Scientist: The target is archaeal ribonuclease P protein component 1: MTADILRHELIGLEIEVVTSPNSSLVGIKGKIIDETRNTLRIQGRGKVLTIMKNAIVFRASIGGRIVEIDGSSIMGRPEDRIKK

The starting nanobody, numbered sequentially along its chain, is: QVQLVESGGGLVQAGGSLRLSCVVSGSISGKYQIGWYRQAPGKQRELVAAIYSDGDTDYVDSVKGRFTISKDNAKKTVYLQMNSLKPEDTADYFCNLMILDDDAPDVWGQGTQVTVSS

The two are predicted to dock like this:
Amino acid sequence: MTADILRHELIGLEIEVVTSPNSSLVGIKGKIIDETRNTLRIQGRGKVLTIMKNAIVFRASIGGRIVEIDGSSIMGRPEDRIKK
Amino acid sequence: QVQLVESGGGLVQAGGSLRLSCVVSGSISGKYQIGWYRQAPGKQRELVAAIYSDGDTDYVDSVKGRFTISKDNAKKTVYLQMNSLKPEDTADYFCNLMILDDDAPDVWGQGTQVTVSS
């Protein structure tokens, strides 16, 4: 399993923010519904939140495993990330 | 209702500086993000800097070290100090309020144009 393919499939994942230098972001939960170069758009309970990738470490279930993803490692467009 | 009004845009040569202001009218409670977004012609609007209710800040890599977001709670104003401007910073700049702990819709300003000539 390559990290590039998993990163390309982030839309649809349920996540929880576990670490951030910005304490207001810790504990945010939701489903990733869109990914841009620098942000994740996360569907929470009643609205979509736009959060910079490099502001968070988040937990997700990928392939039946719980993983922690450092959002700074997924900066850039999904297409460009796959090429690495 | 909360309204946001931006000002401070203009024409500046590359290497120059501008300071944008976002004045917040109305009351905000709870945890929030105020962000500066920019939109170049034909491009998607993108978040470039954010400040949170507790004063913490975030920046995208392309502006880190050049842009500084700050707030003055007494004046209900959020600033974006933009230094070392480059032609690729040319865009409409928008202030956005996003409440983190309820489901109120985001609030947007009308925008202020920044043009950086080479």
């Amino acid at each position: 399993m390559t990290a590039d393919i998993l990163r390309h499939e982030l839309i649809g994942l349920e996540i929880e923010v576990v670490t951030s230098p910005n304490s207001s972001l810790v504990g945010i939960k939701g489903k990733i519904i869109d990914e841009t170069r620098n942000t994740l758009r996360i569907q929470g309970r009643g609205k979509v939140l736009t959060i910079m990738k490099n502001a968070i470490v988040f937990r997700a279930s990928i392939g039946g495993r719980i993983v922690e993803i450092d959002g700074s490692s997924i900066m850039g467009r999904p297409e460009d990330r796959i090429k690495k | 209702q909360v309204q946001l009004v931006e000002s401070g845009g203009g024409l500046v040569q590359a290497g120059g500086s501008l300071r944008l202001s976002c004045v917040v009218s109305g009351s905000i409670s709870g945890k929030y993000q105020i962000g500066w977004y920019r939109q170049a012609p034909g491009k998607q609007r993108e978040l470039v800097a954010a400040i949170y209710s507790d004063g913490d800040t975030d920046y995208v890599d392309s502006v880190k070290g050049r842009f500084t977001i700050s707030k003055d709670n007494a004046k209900k104003t959020v600033y974006l100090q933009m230094n070392s401007l480059k032609p690729e910073d040319t865009a409409d700049y928008f202030c956005n309020l996003m409440i983190l702990d309820d489901d109120a819709p985001d609030v947007w300003g009308q925008g202020t144009q920044v043009t950086v000539s080479s």

Where do they meet?

Colleague: The binder's CDR2 lies against target N22 to L25 and M52 to A55, while CDR3 follows the target strand from K47 to T50. CDR1 and the framework also touch the target. All structures and effects on binding here are computational predictions, not measurements.

Scientist: Binder M98, in CDR3, packs against target L49 and T50. Is M98N a predicted upgrade for binding?

Colleague: No, it's a predicted downgrade. Asparagine hydrogen-bonds to the target's V48 backbone and still meets L49, but leaves T50, and several other contacts shift. Methionine's longer, nonpolar chain probably covers this strand better.

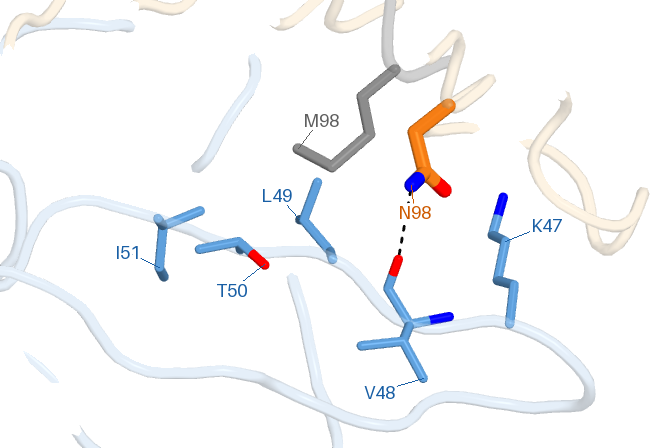
M98N beside target K47 to I51, with the old side chain gray, the new one orange and the target blue, as in every close-up. Dashes in these pictures mark polar contacts in a single prediction; the text goes by what most predictions agree on, which may be fewer bonds.

Scientist: T57P/M98E changes that methionine along with a CDR2 threonine that grazes target N22. Which way does modelled binding move?

Colleague: Sharply downward in the prediction, with no reliable binding arrangement. A charge beside target L49 could be costly, as could proline's constraint on the backbone.

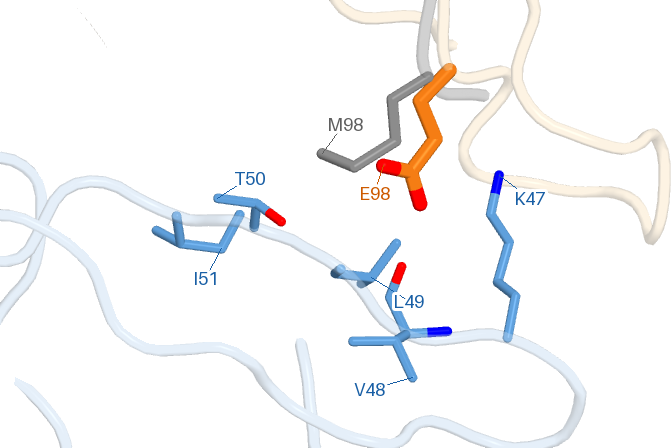
M98E, overlaid on the earlier design's pose, beside target K47 to I51.

Scientist: In CDR2, Y52 rests on target N22 and L25, and Y59's backbone hydrogen-bonds to target N54. Does Y52W/Y59R enhance predicted affinity?

Colleague: No, predicted affinity is greatly diminished, and the binder's placement becomes uncertain. Tryptophan may be too bulky, but I can't separate its effect from arginine's.

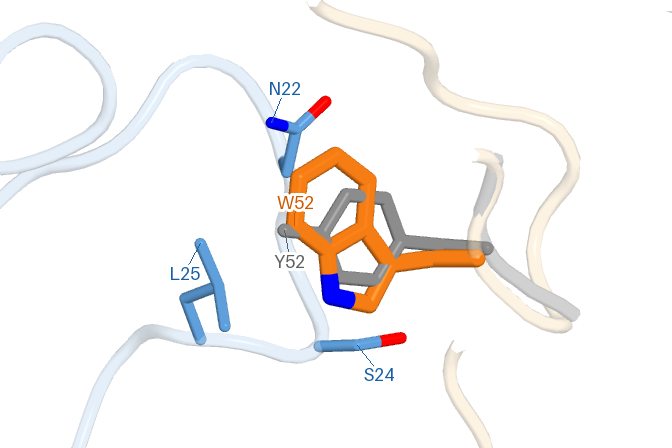
Y52W, overlaid on the earlier design's pose, near target N22, S24 and L25.

Scientist: Is Y59L, at that same backbone contact, harmful or helpful?

Colleague: Neither, by the prediction. The bond to target N54 survives, plausibly because it doesn't involve the side chain. We keep the starting design.

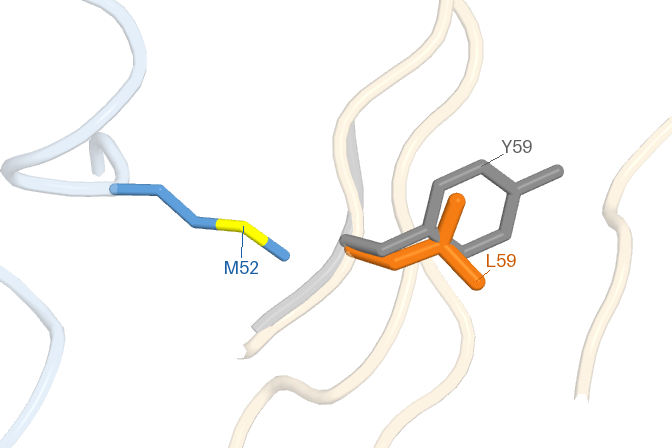
Y59L near target M52.

Scientist: CDR2's D54 hydrogen-bonds to target S23, and CDR3's D103 sits against target G46. Would you expect D54E/D103T to bind less well?

Colleague: No, I'd expect better binding, and this mutant becomes the running best. E54 bonds to target S24, T103 brushes target R45 to K47, and binder L100 gains contact with target L49. Glutamate's extra reach may help, though neither change is isolated.

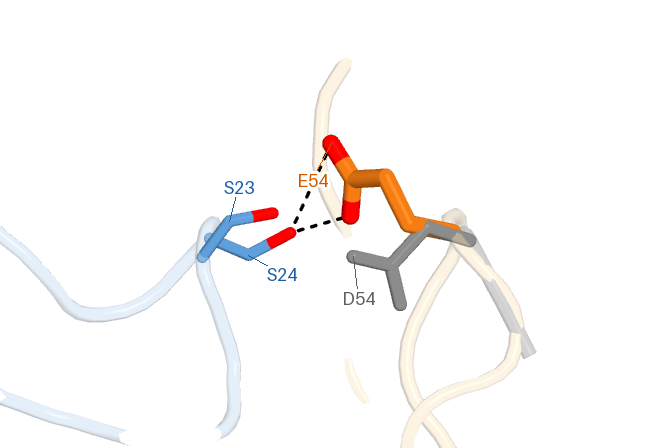
D54E beside target S23 and S24.

Scientist: Given that light contact with target R45 to K47, is T103I an upgrade over the running best?

Colleague: No, it's predicted to be a sideways move. Isoleucine only skims target R45 and K47, so this position seems peripheral. T103 stays.

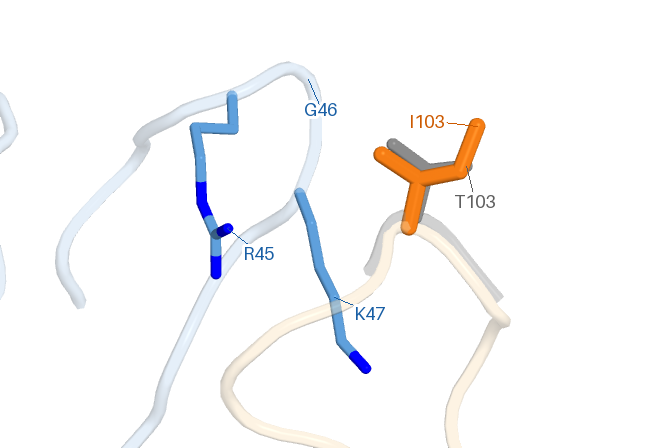
T103I near target R45, G46 and K47.

Scientist: Y52F removes the hydroxyl from the ring lying on target N22 and L25. Which direction does predicted binding take?

Colleague: Steeply downward, as modelled, with no convincing placement. Tyrosine's contacts here are only packing, so they don't explain such a large loss.

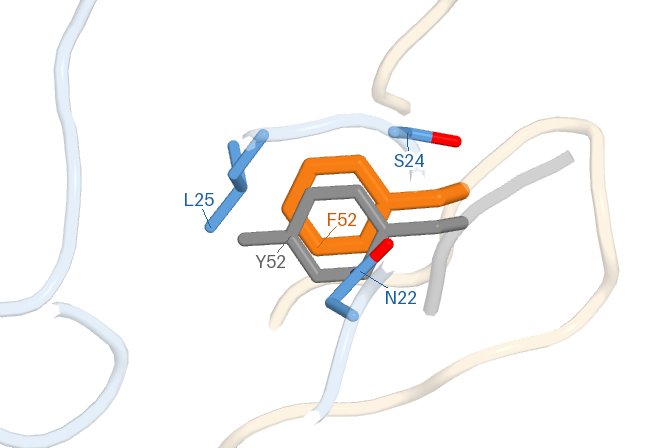
Y52F beside target N22, S24 and L25.

Scientist: CDR2's A50 is just within reach of target M52, and Y59 makes its backbone bond to target N54. Does A50I/Y59F enhance modelled affinity?

Colleague: No, computed affinity is much diminished, and no dependable complex emerges. Since position 59 tolerates leucine, I suspect crowding by I50, though the pair can't establish that.

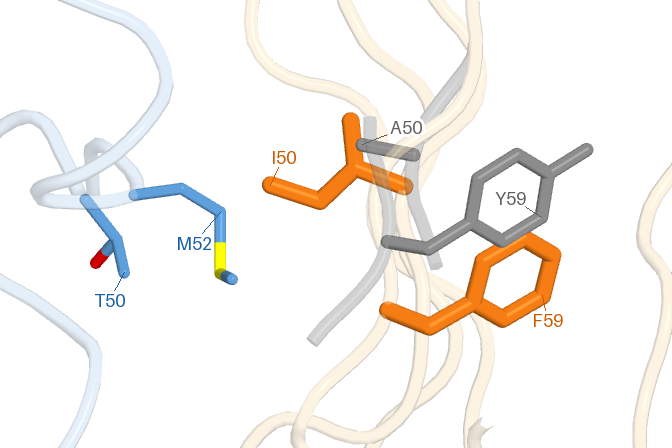
A50I and Y59F near target T50 and M52.

Scientist: D56, in CDR2, packs against target N22. Is D56S harmful or helpful?

Colleague: Helpful, the prediction says, so it joins the running best. Serine keeps the packing and adds a hydrogen bond to target N22, while binder E54 gains bonds to the backbone of target S23 and S24. A smaller, neutral residue may let the loop settle closer.

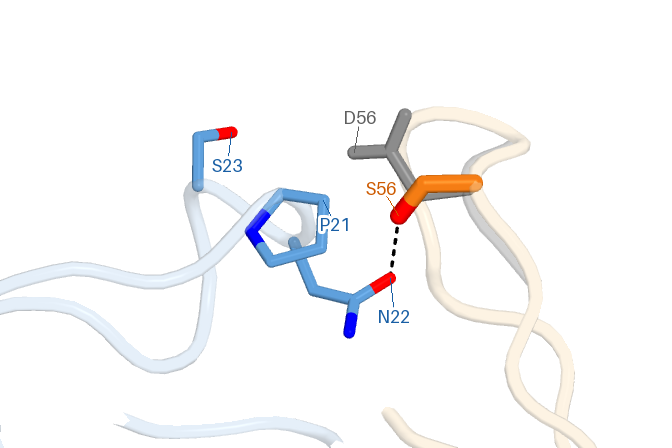
D56S beside target P21, N22 and S23.

Scientist: Binder E54 now bonds to both those serines, and CDR3's L100 packs on target S24, L25 and L49. Is weaker binding predicted for E54T/L100G?

Colleague: Yes, far weaker binding is predicted, with no clear docking position. Threonine probably lacks glutamate's reach, and glycine gives up a hydrophobic side chain. Either could be responsible.

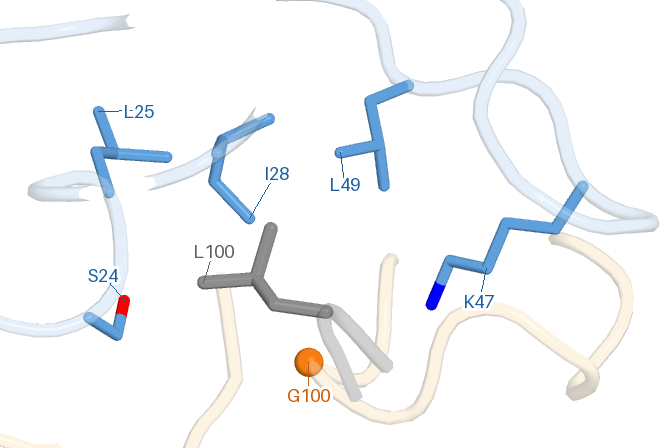
L100G near target S24, L25, I28, K47 and L49.

Scientist: Binder S56 bonds to target N22, and Y59's backbone to target N54. Is S56D/Y59S an upgrade?

Colleague: No, a modelled downgrade. S59 keeps the backbone bond and binder T57 gains one to target N22. But D56 lacks serine's hydrogen bond, and E54 loses its bonds to the target backbone. Undoing D56S could be explanation enough.

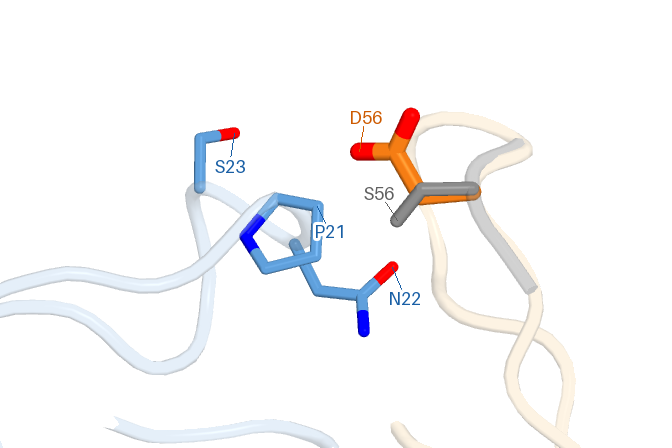
S56D beside target P21, N22 and S23.

Scientist: Y52P replaces the aromatic ring on target N22 and L25. Which way does computed binding go?

Colleague: Predicted binding deteriorates greatly. Proline retains target N22 but loses L25. Binder Q33 and E54 also lose their bonds to the target backbone, suggesting a disturbance well beyond the missing ring.

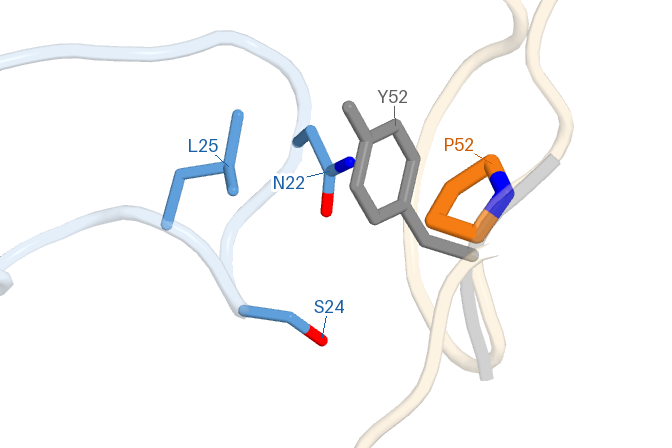
Y52P near target N22, S24 and L25.

Scientist: Binder E54 bonds to the side chains and backbone of target S23 and S24. Is E54N expected to enhance affinity?

Colleague: No, it's diminished in the prediction. Asparagine bonds to target N22 and S23 but lets go of S24, as do binder S53 and L100. The shorter, neutral side chain apparently can't sustain the same network.

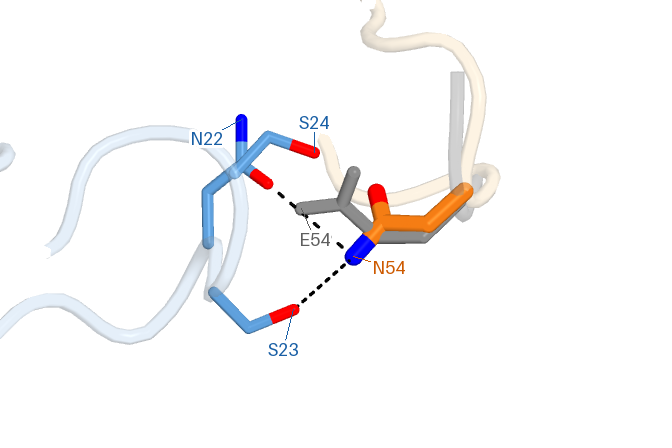
E54N beside target N22, S23 and S24.

Scientist: CDR3's D102 only brushes target K47. Is D102L harmful or helpful?

Colleague: It's predicted to be harmful. Leucine brushes the same lysine, so the contacts offer no explanation. Aspartate might supply a longer-range attraction to target K47 and R45.

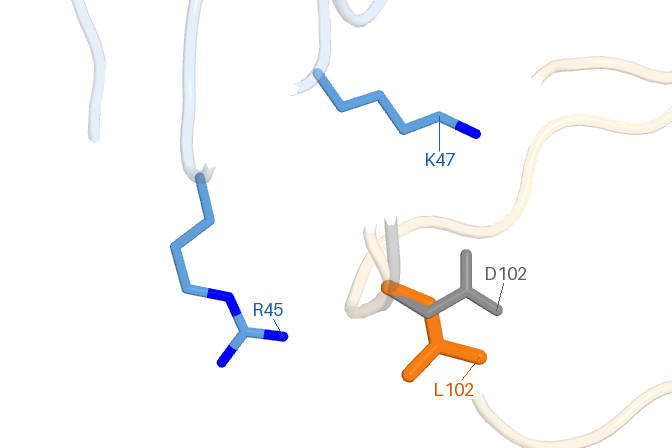
D102L near target R45 and K47.

Scientist: Binder Y52 rests on target N22 and L25, while CDR2's D58 bonds to target N22 and packs against M52 and A55. Is Y52F/D58H expected to bind less well?

Colleague: Yes, much weaker binding is expected, and the placement is unreliable. Histidine may crowd position 58, but this mutant alone can't assign the blame.

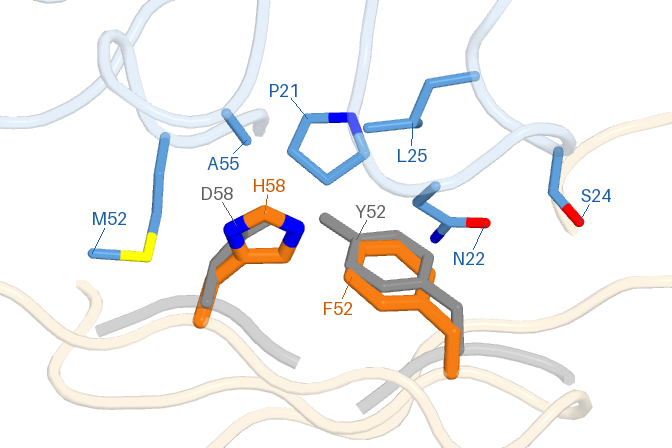
Y52F and D58H among target P21, N22, S24, L25, M52 and A55.

Scientist: With binder D58 lying between target N22, M52 and A55, is D58Y an upgrade?

Colleague: No, it's a large predicted downgrade. Tyrosine packs on target N54 and A55, giving up N22 and M52, and binder E54 and L100 lose contacts too. The space seems poorly suited to a ring.

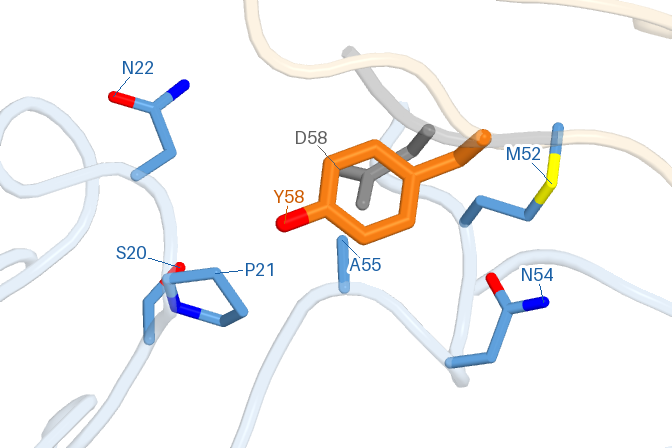
D58Y near target S20 to N22, M52, N54 and A55.

Scientist: Y52H puts a smaller, polar ring against target N22 and L25. What's the direction?

Colleague: Downward, according to the prediction. Histidine keeps both contacts and adds a hydrogen bond to target N22, but binder S53 loses its bond to target S24. A larger, less polar ring may suit the target leucine better.

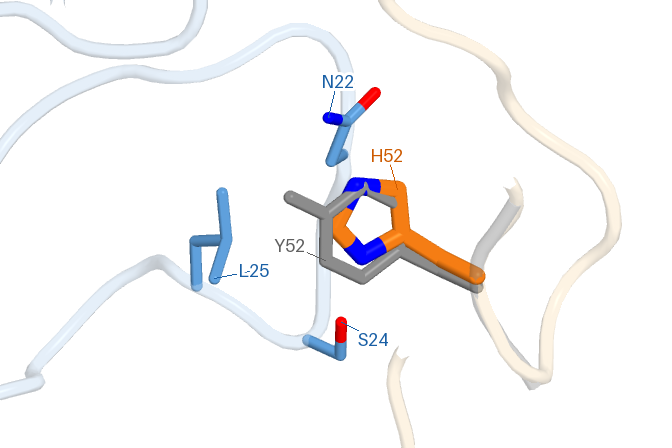
Y52H beside target N22, S24 and L25.

Scientist: Binder Y52 still covers target N22 and L25. With S56 now present, does Y52F enhance computed affinity?

Colleague: No, predicted affinity is comparable, and Y52 stays. Phenylalanine keeps both contacts, so the hydroxyl looks dispensable here, unlike in the D56 background. S56 may steady the loop, or the earlier prediction may be fragile. It also points to histidine as the likelier problem in Y52F/D58H.

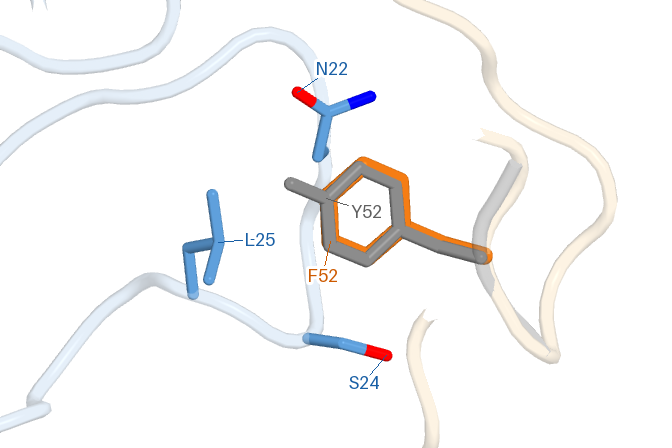
Y52F near target N22, S24 and L25.

Scientist: D58N swaps in an amide where the aspartate bonds to target N22 and packs on M52 and A55. Harmful or helpful?

Colleague: Helpful, as computed, and it's carried forward. Asparagine keeps the packing and bonds to target N54 instead, while binder T57's backbone picks up target N22. Keeping the size while gaining a hydrogen-bond donor probably suits these neutral neighbors.

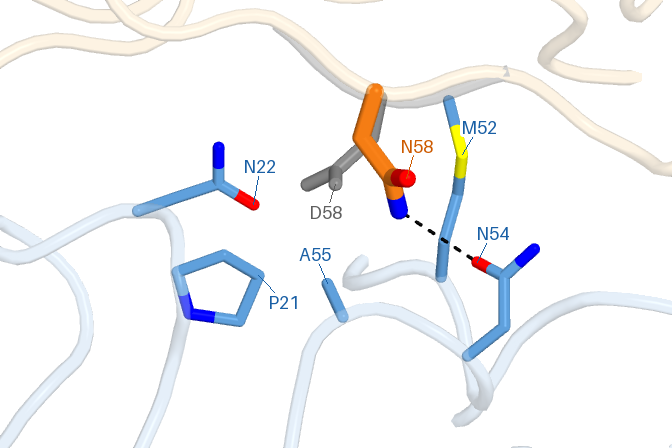
D58N among target P21, N22, M52, N54 and A55.

Scientist: Which design comes out best overall?

Colleague: D54E/D56S/D58N/D103T, which has a confidently modelled interface and is predicted to bind far better than the start. Its sequence is: QVQLVESGGGLVQAGGSLRLSCVVSGSISGKYQIGWYRQAPGKQRELVAAIYSEGSTNYVDSVKGRFTISKDNAKKTVYLQMNSLKPEDTADYFCNLMILDDTAPDVWGQGTQVTVSS

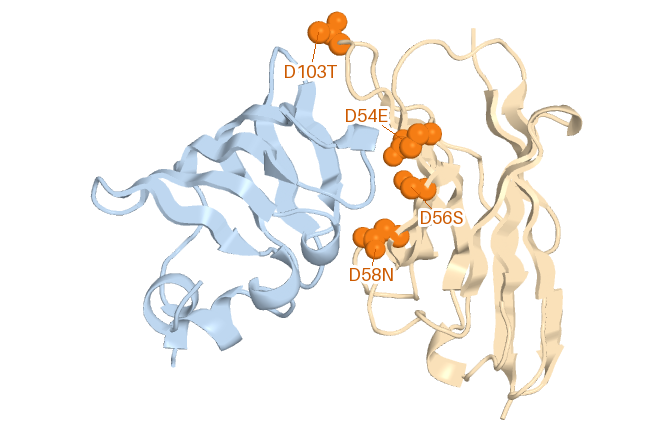
The final complex, with the target pale blue, the binder pale orange and side chains that differ from the start as orange spheres.

Scientist: So what does this target want from a binder?

Colleague: The predictions favor a closely fitted, polar CDR2: glutamate at 54 to reach target S23 and S24, serine at 56 for target N22, and asparagine at 58 for target N54. Position 52 needs a six-membered aromatic ring over target L25, with tyrosine the more dependable choice.

In CDR3, they favor methionine at 98 against target L49 and T50, and aspartate at 102. The design also retains L100 on target L25, D106's salt bridge to target K47, and backbone bonds from I99 and A104 to that lysine, though none is tested alone. Positions 59 and 103 each tolerate a nonpolar substitute.

The predictions argue against proline or histidine at 52, shorter side chains at 54, rings at 58 and polar replacements at 98. A new hydrogen bond may not pay if it costs packing or neighboring bonds.